Mutations in an antibody Fv against a DUF3791 domain-containing protein

The target is a DUF3791 domain-containing protein from Bacteroidales: MSRDKYNMLQYTVALVSEFSAHFGISQQQALNYLVRFKGLAHLEEFYNILHTHSFNDSIDALAKVCRNNGGRL

The starting Fv, with its heavy and light chains each numbered sequentially, is: VH: EVQLVESGGALVQPGRSLRLSCAASGFTFSDYNMHWVRQAPGKGLEWVSGITWAGNPIGYADSVKGRFTISRDNAKNSLYLQVNSLRAEDTALYYCVKLREYDDDYFNPGQYFDYWGQGTLVTVSS VL: DIVMTQFPLSLPVTPGEPASISCRSSQSLLLADLYNLLDWYLQKPGQSPQLLIYLASNRASGVPDRFSGSGSGTDFTLKISRVEAEDVGVYYCMQYYRKETFGQGTRLEIK

The two are predicted to dock like this:
């Protein structure tokens, strides 16, 4: 596993945990929601930008992407 | 039981426009994201566009972007596709498609098309 | 766009024998090292498509266990352990890692 892939996975785990806490749902529920409504694919595509933002800014961006893809959070 | 009934397909010349409709019943239409998928005669499936439960377009296939507009009227349980500047390659059976149910599986990661209409045929020919 | 390539395009099978259909994507469909965002659909003659497999390997409700999906990343396989007459139709893989795209289809026929 490359260093960049490892760093992105570690960021993903942290962001899923923060998303879970923000919306008051389990971490599994947060992961499943982000996968289902394309939030996590967005994170992987734009990781180089998103990881420089605060977790709150990244959560807001992911929530908006998910809503634009039919999510309700 | 879920029913999706498409209409509005016709034989038209290139450059003309049509409005495709899909009448939905058997579920709470306003709770569900909806999609259009098309199939050219004797060919495979092509996703065309999707729209959220709230009426915001999710996106368009590159082959139709700028020419097609998806919309819905939740009060009429209806999904629409405005198809403008029609080309020969738009000839297809157009399916109205419902995404999976919003139930205890709302947080399930799978996202798939669980009910399809029977399609409405658009033929673009000079 | 992600290009989905199926092979074979035509698959004649003797009833009772196994069948195997392959799907290859132009990029990895594996999200977060956990989920392959690939589904399989069957379109029986004269019918609309129906879901068989979601997330590469999960059978949809009511799908017989003779159907199985496997694979990860760019290479995926749908297998039918014993083909029955009712399995005739066109099989499509579909990715939704990006905007949804389907493979060109594999026509399964009884020979």
């Amino acid at each position: 596993m490359s260093r960049d892939k490892y760093n992105m996975l570690q960021y993903t785990v942290a962001l899923v945990s923060e998303f879970s806490a923000h919306f008051g749902i389990s971490q599994q529920q947060a992961l499943n929601y982000l996968v289902r409504f394309k939030g996590l694919a967005h994170l992987e595509e734009f990781y180089n930008i998103l990881h420089t933002h605060s977790f709150n800014d990244s959560i807001d961006a992911l929530a908006k992407v998910c809503r634009n893809n039919g999510g309700r959070l | 039981e879920v029913q999706l009934v498409e209409s509005g397909g016709a034989l038209v010349q290139p450059g003309r426009s049509l409005r495709l409709s899909c009448a939905a019943s058997g579920f709470t239409f306003s709770d569900y994201n909806m999609h259009w998928v098309r199939q050219a005669p004797g060919k495979g499936l092509e996703w065309v566009s999707g729209i959220t439960w709230a009426g915001n377009p999710i996106g368009y296939a590159d082959s139709v972007k700028g020419r097609f507009t998806i919309s819905r009227d939740n009060a009429k349980n209806s999904l629409y596709l405005q198809v403008n500047s029609l080309r020969a390659e738009d000839t297809a059976l157009y399916y109205c498609v419902k995404l999976r149910e919003y139930d205890d599986d709302y947080f399930n990661p799978g996202q798939y098309f669980d009910y399809w209409g029977q399609g409405t045929l658009v033929t673009v020919s000079s | 766009d992600i290009v989905m390539t199926q092979f074979p395009l035509s698959l004649p099978v003797t009833p009772g024998e196994p069948a195997s259909i392959s799907c290859r994507s132009s990029q990895s469909l594996l999200l977060a090292d956990l989920y392959n965002l690939l589904d399989w659909y069957l379109q029986k003659p004269g019918q609309s498509p129906q879901l068989l497999i979601y997330l590469a390997s999960n059978r949809a409700s009511g799908v017989p266990d003779r159907f199985s999906g496997s694979g990860s990343g760019t290479d995926f396989t749908l297998k039918i352990s014993r083909v029955e007459a009712e399995d005739v139709g066109v099989y499509y893989c579909m990715q939704y890692y990006r905007k949804e795209t389907f493979g060109q289809g594999t026509r399964l026929e009884i020979k």

All structures and effects on binding are computed, not measured, and may be mistaken.

The first variant changes light aspartate 33 to asparagine and light glutamate 100 to glutamine. Asp33 forms a salt bridge with target Lys5 and rests against target Leu9, while Glu100 pairs with target Lys38. Relative to the starting baseline, this is predicted to be a far weaker binder. No reliable pose emerges. Neutral amides cannot form salt bridges, so at least one of these charge pairs probably matters.

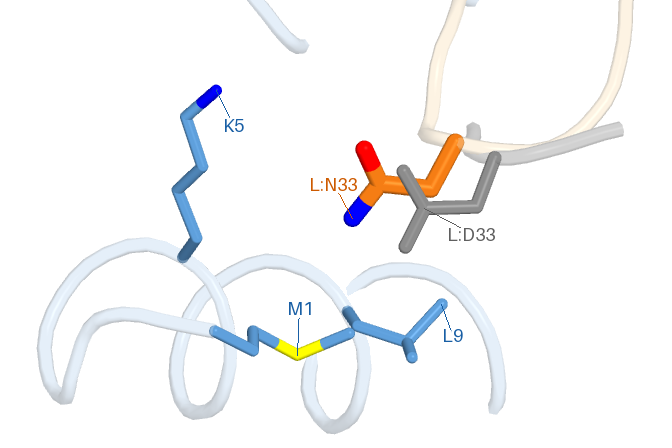
Light aspartate 33 to asparagine is shown near target Met1, Lys5 and Leu9, with the old side chain gray, the new one orange and target residues blue. Throughout, dashed lines are the polar contacts of just the one model drawn; the text follows the consensus of the predictions, so the two can differ.

The next variant combines heavy tryptophan 53 to leucine with heavy asparagine 56 to arginine. Trp53 lies against target Gly70 and Arg72, whereas Asn56 has no persistent contact. Modelled with the target, the variant seems a weaker binder, and its placement is uncertain. Leucine may cover this target loop less well than the broad indole ring, though the arginine could also be responsible.

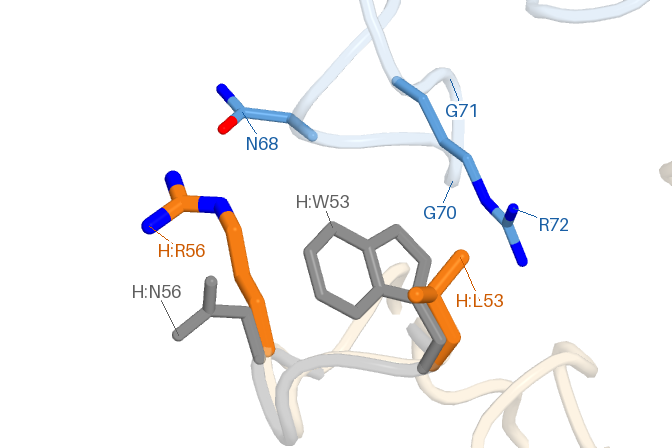
Heavy tryptophan 53 to leucine and asparagine 56 to arginine appear beside target Asn68, Gly70, Gly71 and Arg72.

Heavy proline 109 to glutamate alters a CDR-H3 residue that sits against target Asn32 and Val35. This variant is expected to bind more weakly than the baseline. Its pose is unresolved, but a carboxylate plausibly suits the valine surface poorly, and the loop loses proline's rigidity.

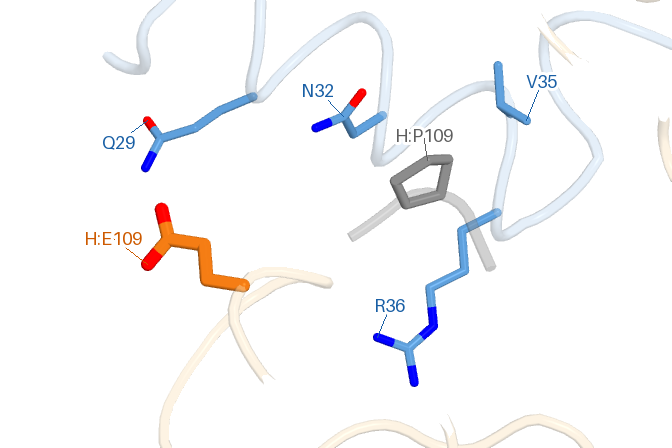
Heavy proline 109 to glutamate is laid onto the earlier pose, near target Gln29, Asn32, Val35 and Arg36.

Heavy threonine 52 to leucine replaces a CDR-H2 residue in contact with target Gly70. The result is a weaker predicted binder than the baseline, with no dependable pose. A larger, wholly nonpolar side chain may be ill suited to the polar backbone of this target loop.

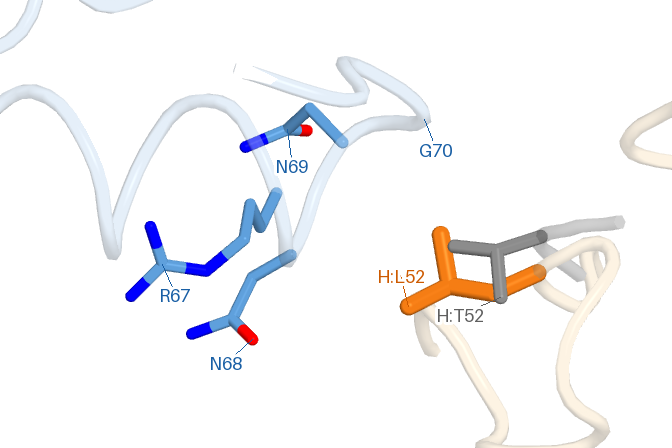
Heavy threonine 52 to leucine is shown with target Arg67, Asn68, Asn69 and Gly70.

Light arginine 98 to threonine changes a CDR-L3 residue that makes a salt bridge to target Glu45 and a backbone hydrogen bond to target Lys38. In the modelled complex it seems about as good a binder, and the baseline stands. Thr98 keeps the hydrogen bond without the salt bridge, suggesting that this charge pair is dispensable.

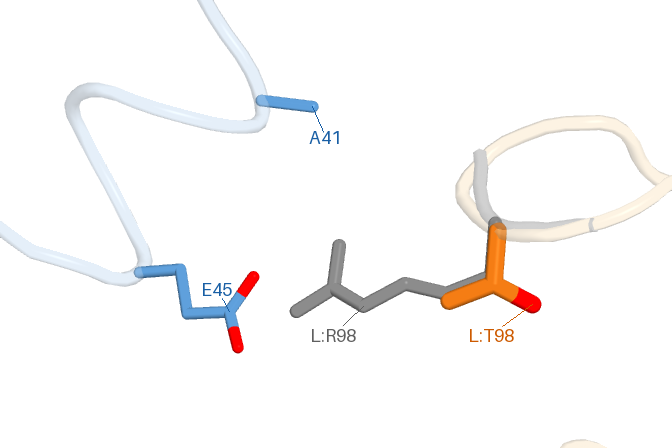
Light arginine 98 to threonine appears beside target Ala41 and Glu45.

Heavy threonine 52 to leucine is then paired with heavy proline 109 to phenylalanine. The threonine touches target Gly70, and the proline touches target Asn32 and Val35. This variant is computed to bind far more weakly than the baseline and cannot be placed with confidence. The loss exceeds that from Leu52 alone, so phenylalanine probably adds a penalty through its bulk or an altered loop shape.

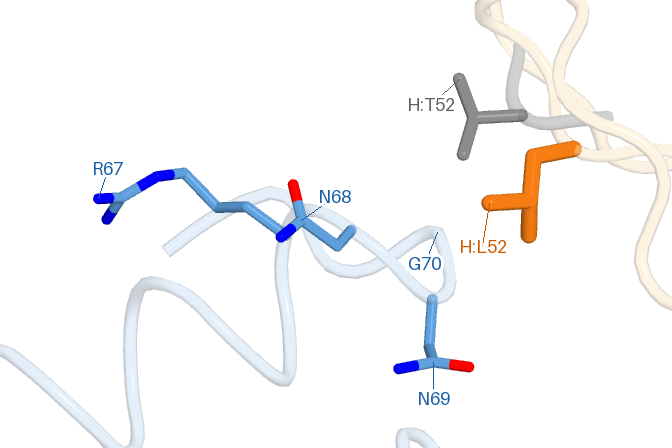
Heavy threonine 52 to leucine, from the double variant, is shown with target Arg67 through Gly70.

Heavy tyrosine 106 to phenylalanine and heavy phenylalanine 107 to tyrosine exchange neighbouring rings in CDR-H3. Both original residues touch target Tyr33, and Phe107 also contacts target Gln29 and makes a backbone hydrogen bond to target Asn32. The variant is predicted to be a far stronger binder and becomes the baseline. Phe106 takes over the contacts of Phe107, Tyr107 only grazes target Asn32, and heavy Asn33 gains a hydrogen bond to the backbone of target Asn69. The loop appears to shift, seating a nonpolar ring against the target helix, although neither mutation can be credited alone.

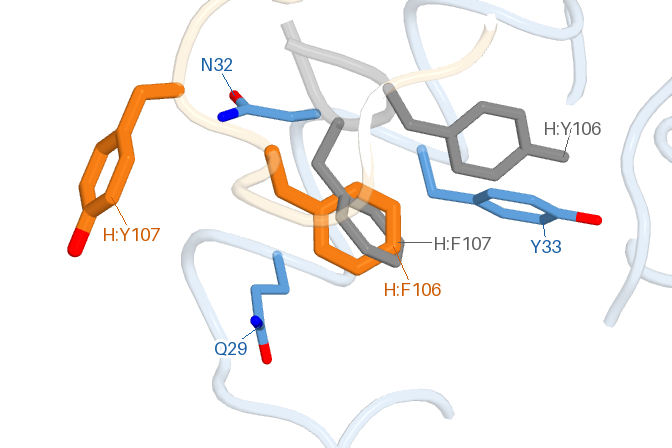
Heavy tyrosine 106 to phenylalanine and phenylalanine 107 to tyrosine appear with target Gln29, Asn32 and Tyr33, the old binder laid onto the new pose.

Light arginine 98 to glycine removes a side chain that now lies against target Glu45 and pairs with its charge. As modelled, this seems a far weaker binder, without a trustworthy pose. Threonine was tolerated on the earlier baseline, so lost charge is unlikely to be the whole explanation. Glycine may instead leave CDR-L3 too flexible.

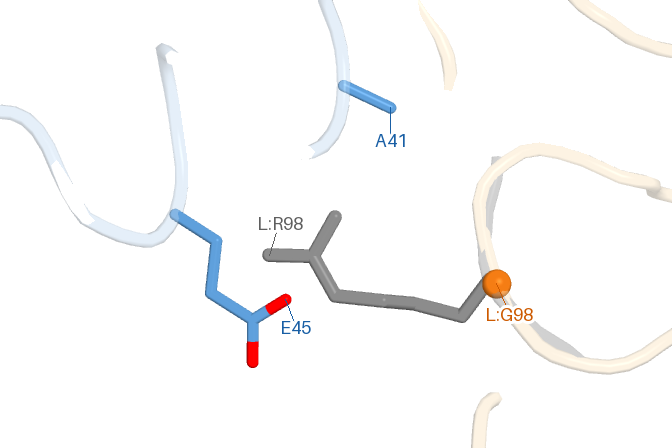
Light arginine 98 to glycine is laid onto the earlier pose, beside target Ala41 and Glu45.

Another variant joins heavy arginine 100 to tyrosine with light leucine 31 to aspartate. Arg100 touches target Arg36 despite their like charges, and light Leu31 nestles among target Val35, Leu40, Ala41 and Glu44. The variant is expected to bind far more weakly than the baseline, and no clear pose results. Aspartate would bring negative charge to a largely nonpolar patch beside a glutamate, a plausible cause that cannot be separated from the tyrosine's effect.

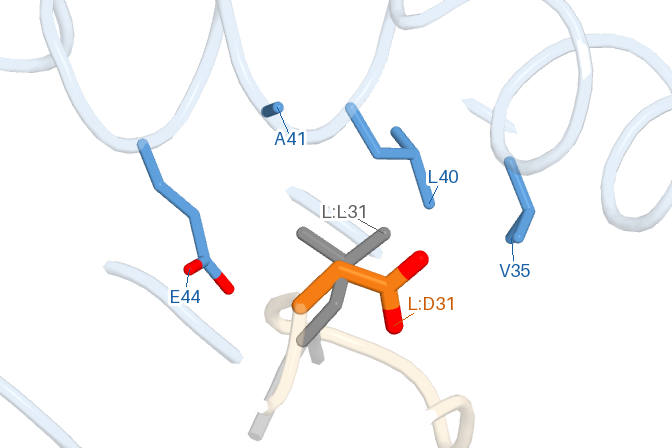
Light leucine 31 to aspartate is laid onto the earlier pose, among target Val35, Leu40, Ala41 and Glu44.

Heavy phenylalanine 106 to leucine replaces the residue that contacts target Gln29 and Tyr33 and bonds through its backbone to target Asn32. It gives a binder predicted to be about equally effective, and the baseline keeps phenylalanine. Leu106 preserves these contacts, which suggests that hydrophobic bulk matters more here than aromaticity.

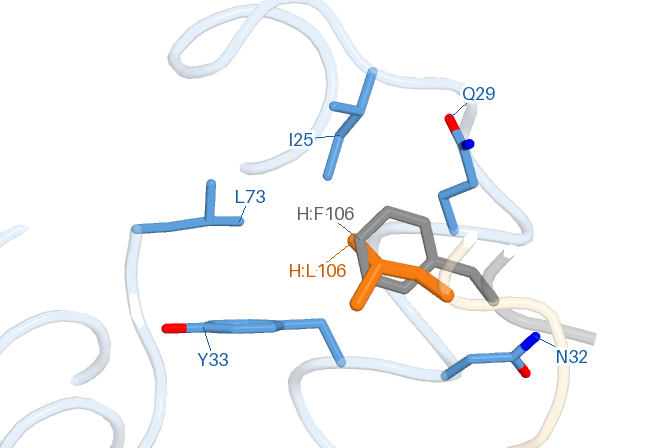
Heavy phenylalanine 106 to leucine is shown with target Ile25, Gln29, Asn32, Tyr33 and Leu73.

Heavy glutamate 101 to leucine is combined with light leucine 30 to tryptophan. Glu101 makes a backbone hydrogen bond to target Arg36, and Leu30 only brushes target Glu44. In the computed complex, the variant seems a weaker binder. Both contacts persist, but heavy Asn33 moves its hydrogen bond from the backbone of target Asn69 to that of Gly70, against which it now rests. Heavy Thr52 also loses its packing against target Asn69, as does light Arg98 against target Glu45. The cost may therefore be indirect, and the contacts do not reveal which mutation causes it.

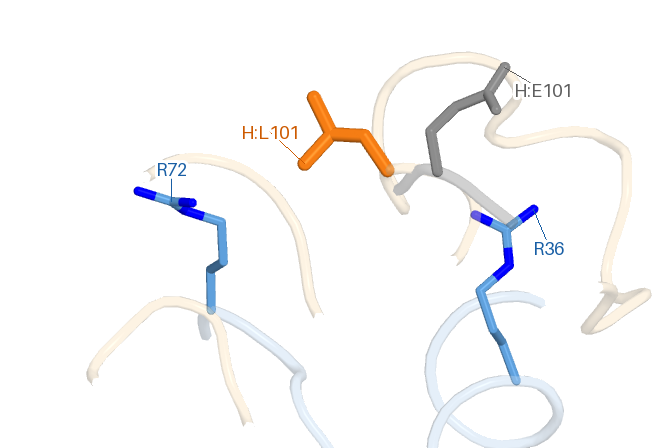
Heavy glutamate 101 to leucine appears near target Arg36 and Arg72.

Light leucine 31 to glutamate alters the CDR-L1 residue lodged among target Val35, Leu40, Ala41 and Glu44. This variant is predicted to bind far more weakly than the baseline and has no reliable pose. Here the effect belongs to one position. Lost hydrophobic packing and repulsion from target Glu44 are likely reasons, consistent with the aspartate variant.

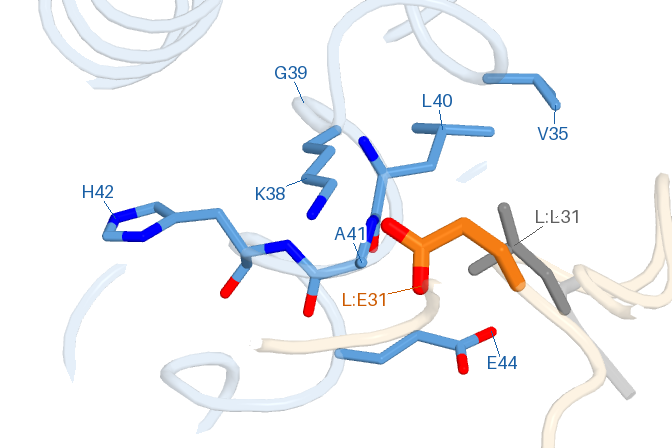
Light leucine 31 to glutamate is laid onto the earlier pose, with target residues including Val35, Leu40, Ala41 and Glu44.

Heavy proline 109 to glutamate recurs on the current baseline, where the proline still meets target Asn32 and Val35. The variant is a far weaker predicted binder. Glu109 finds no lasting contact, heavy Asn33 and Thr52 lose their contacts with target Asn69, and heavy Glu101 loses its bond to target Arg36. A new backbone hydrogen bond from light Tyr96 to target Lys38 does not compensate. These scattered losses suggest that proline helps position the wider heavy-chain interface.

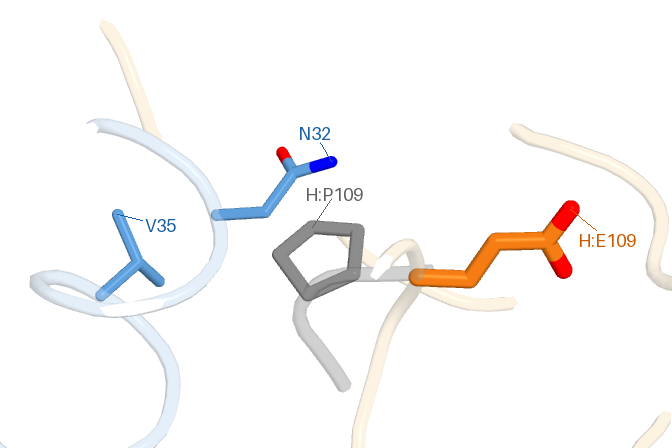
Heavy proline 109 to glutamate is shown with target Asn32 and Val35.

Heavy aspartate 105 to serine changes a CDR-H3 residue that scarcely reaches target Gln29. Modelled with the target, this seems a stronger binder, and it becomes the baseline. Ser105 makes a backbone hydrogen bond to target Gln29. A small adjustment of the loop may be responsible, since such a bond does not require serine's side chain.

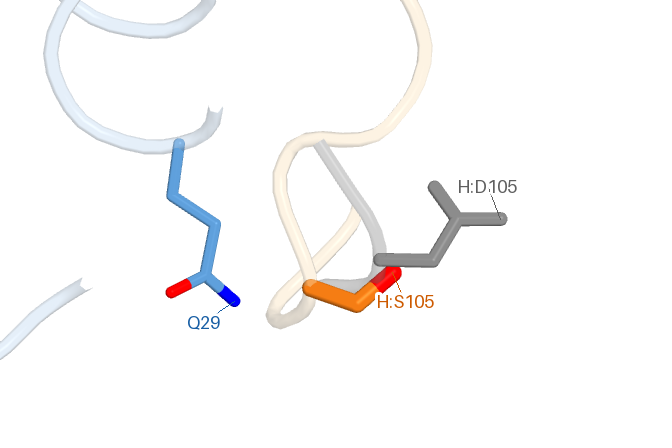
Heavy aspartate 105 to serine appears beside target Gln29.

Heavy threonine 52 to asparagine is combined with heavy serine 105 to aspartate. Thr52 rests against target Asn69 and Gly70, and Ser105 has its backbone bond to target Gln29. The variant is predicted to bind more strongly than the baseline and replaces it. Asn52 lies against target Asn68 and hydrogen bonds to its backbone, Asp105 retains the bond to target Gln29, and heavy Asp103 gains a salt bridge with target Arg36. With aspartate restored, only Asn52 separates this design from the baseline that preceded Ser105. The gain over that design thus points to asparagine, whose amide can bond to the target backbone as leucine's side chain cannot.

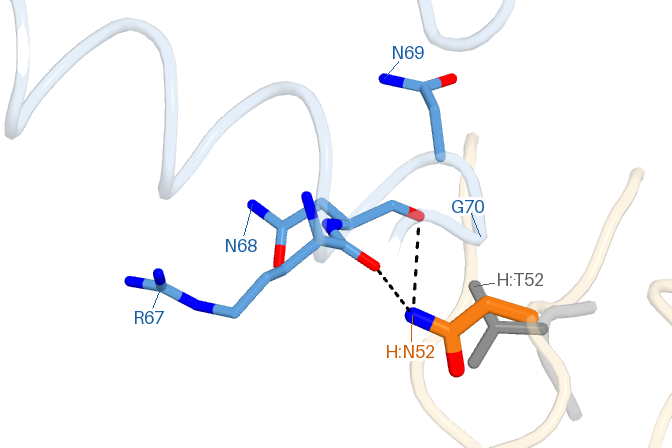
Heavy threonine 52 to asparagine is shown with target Arg67, Asn68, Asn69 and Gly70.

This variant is the best overall, with a confidently modelled interface and far stronger predicted binding than the start. It carries heavy Asn52, Phe106 and Tyr107 with an unchanged light chain: VH: EVQLVESGGALVQPGRSLRLSCAASGFTFSDYNMHWVRQAPGKGLEWVSGINWAGNPIGYADSVKGRFTISRDNAKNSLYLQVNSLRAEDTALYYCVKLREYDDDFYNPGQYFDYWGQGTLVTVSS VL: DIVMTQFPLSLPVTPGEPASISCRSSQSLLLADLYNLLDWYLQKPGQSPQLLIYLASNRASGVPDRFSGSGSGTDFTLKISRVEAEDVGVYYCMQYYRKETFGQGTRLEIK

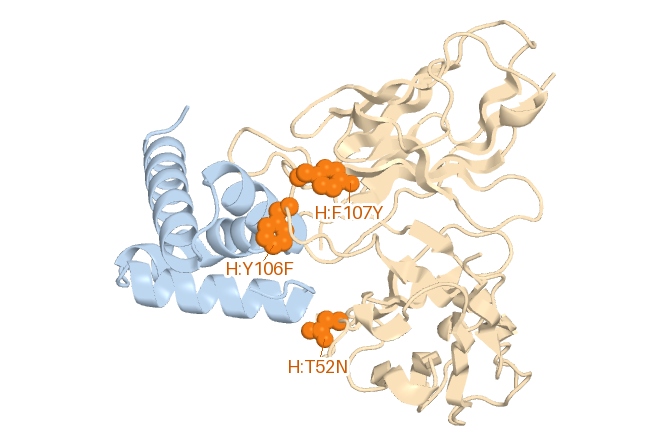
The whole final complex shows the target in pale blue, the binder in pale orange and side chains that differ from the start as orange spheres.

Against this target, the predictions favor nonpolar packing on the helices, supported by polar contacts nearby. Heavy position 106 suits a hydrophobic side chain, phenylalanine or leucine, against target Gln29 and Tyr33, at least with tyrosine at heavy 107. Proline is preferred at heavy 109, over target Asn32 and Val35, and leucine at light 31, on the patch around target Val35, Leu40 and Ala41. Heavy position 52 favors asparagine, which reaches the backbone of target Asn68. Heavy Trp53 and the acidic light Asp33 and Glu100, which face target lysines, appear worth keeping, although that evidence comes from paired mutations.

Heavy position 105 accepts serine or aspartate, and light position 98 tolerates threonine in the starting design. The predictions disfavor acidic residues at light 31, glutamate or phenylalanine at heavy 109, leucine at heavy 52 and glycine at light 98.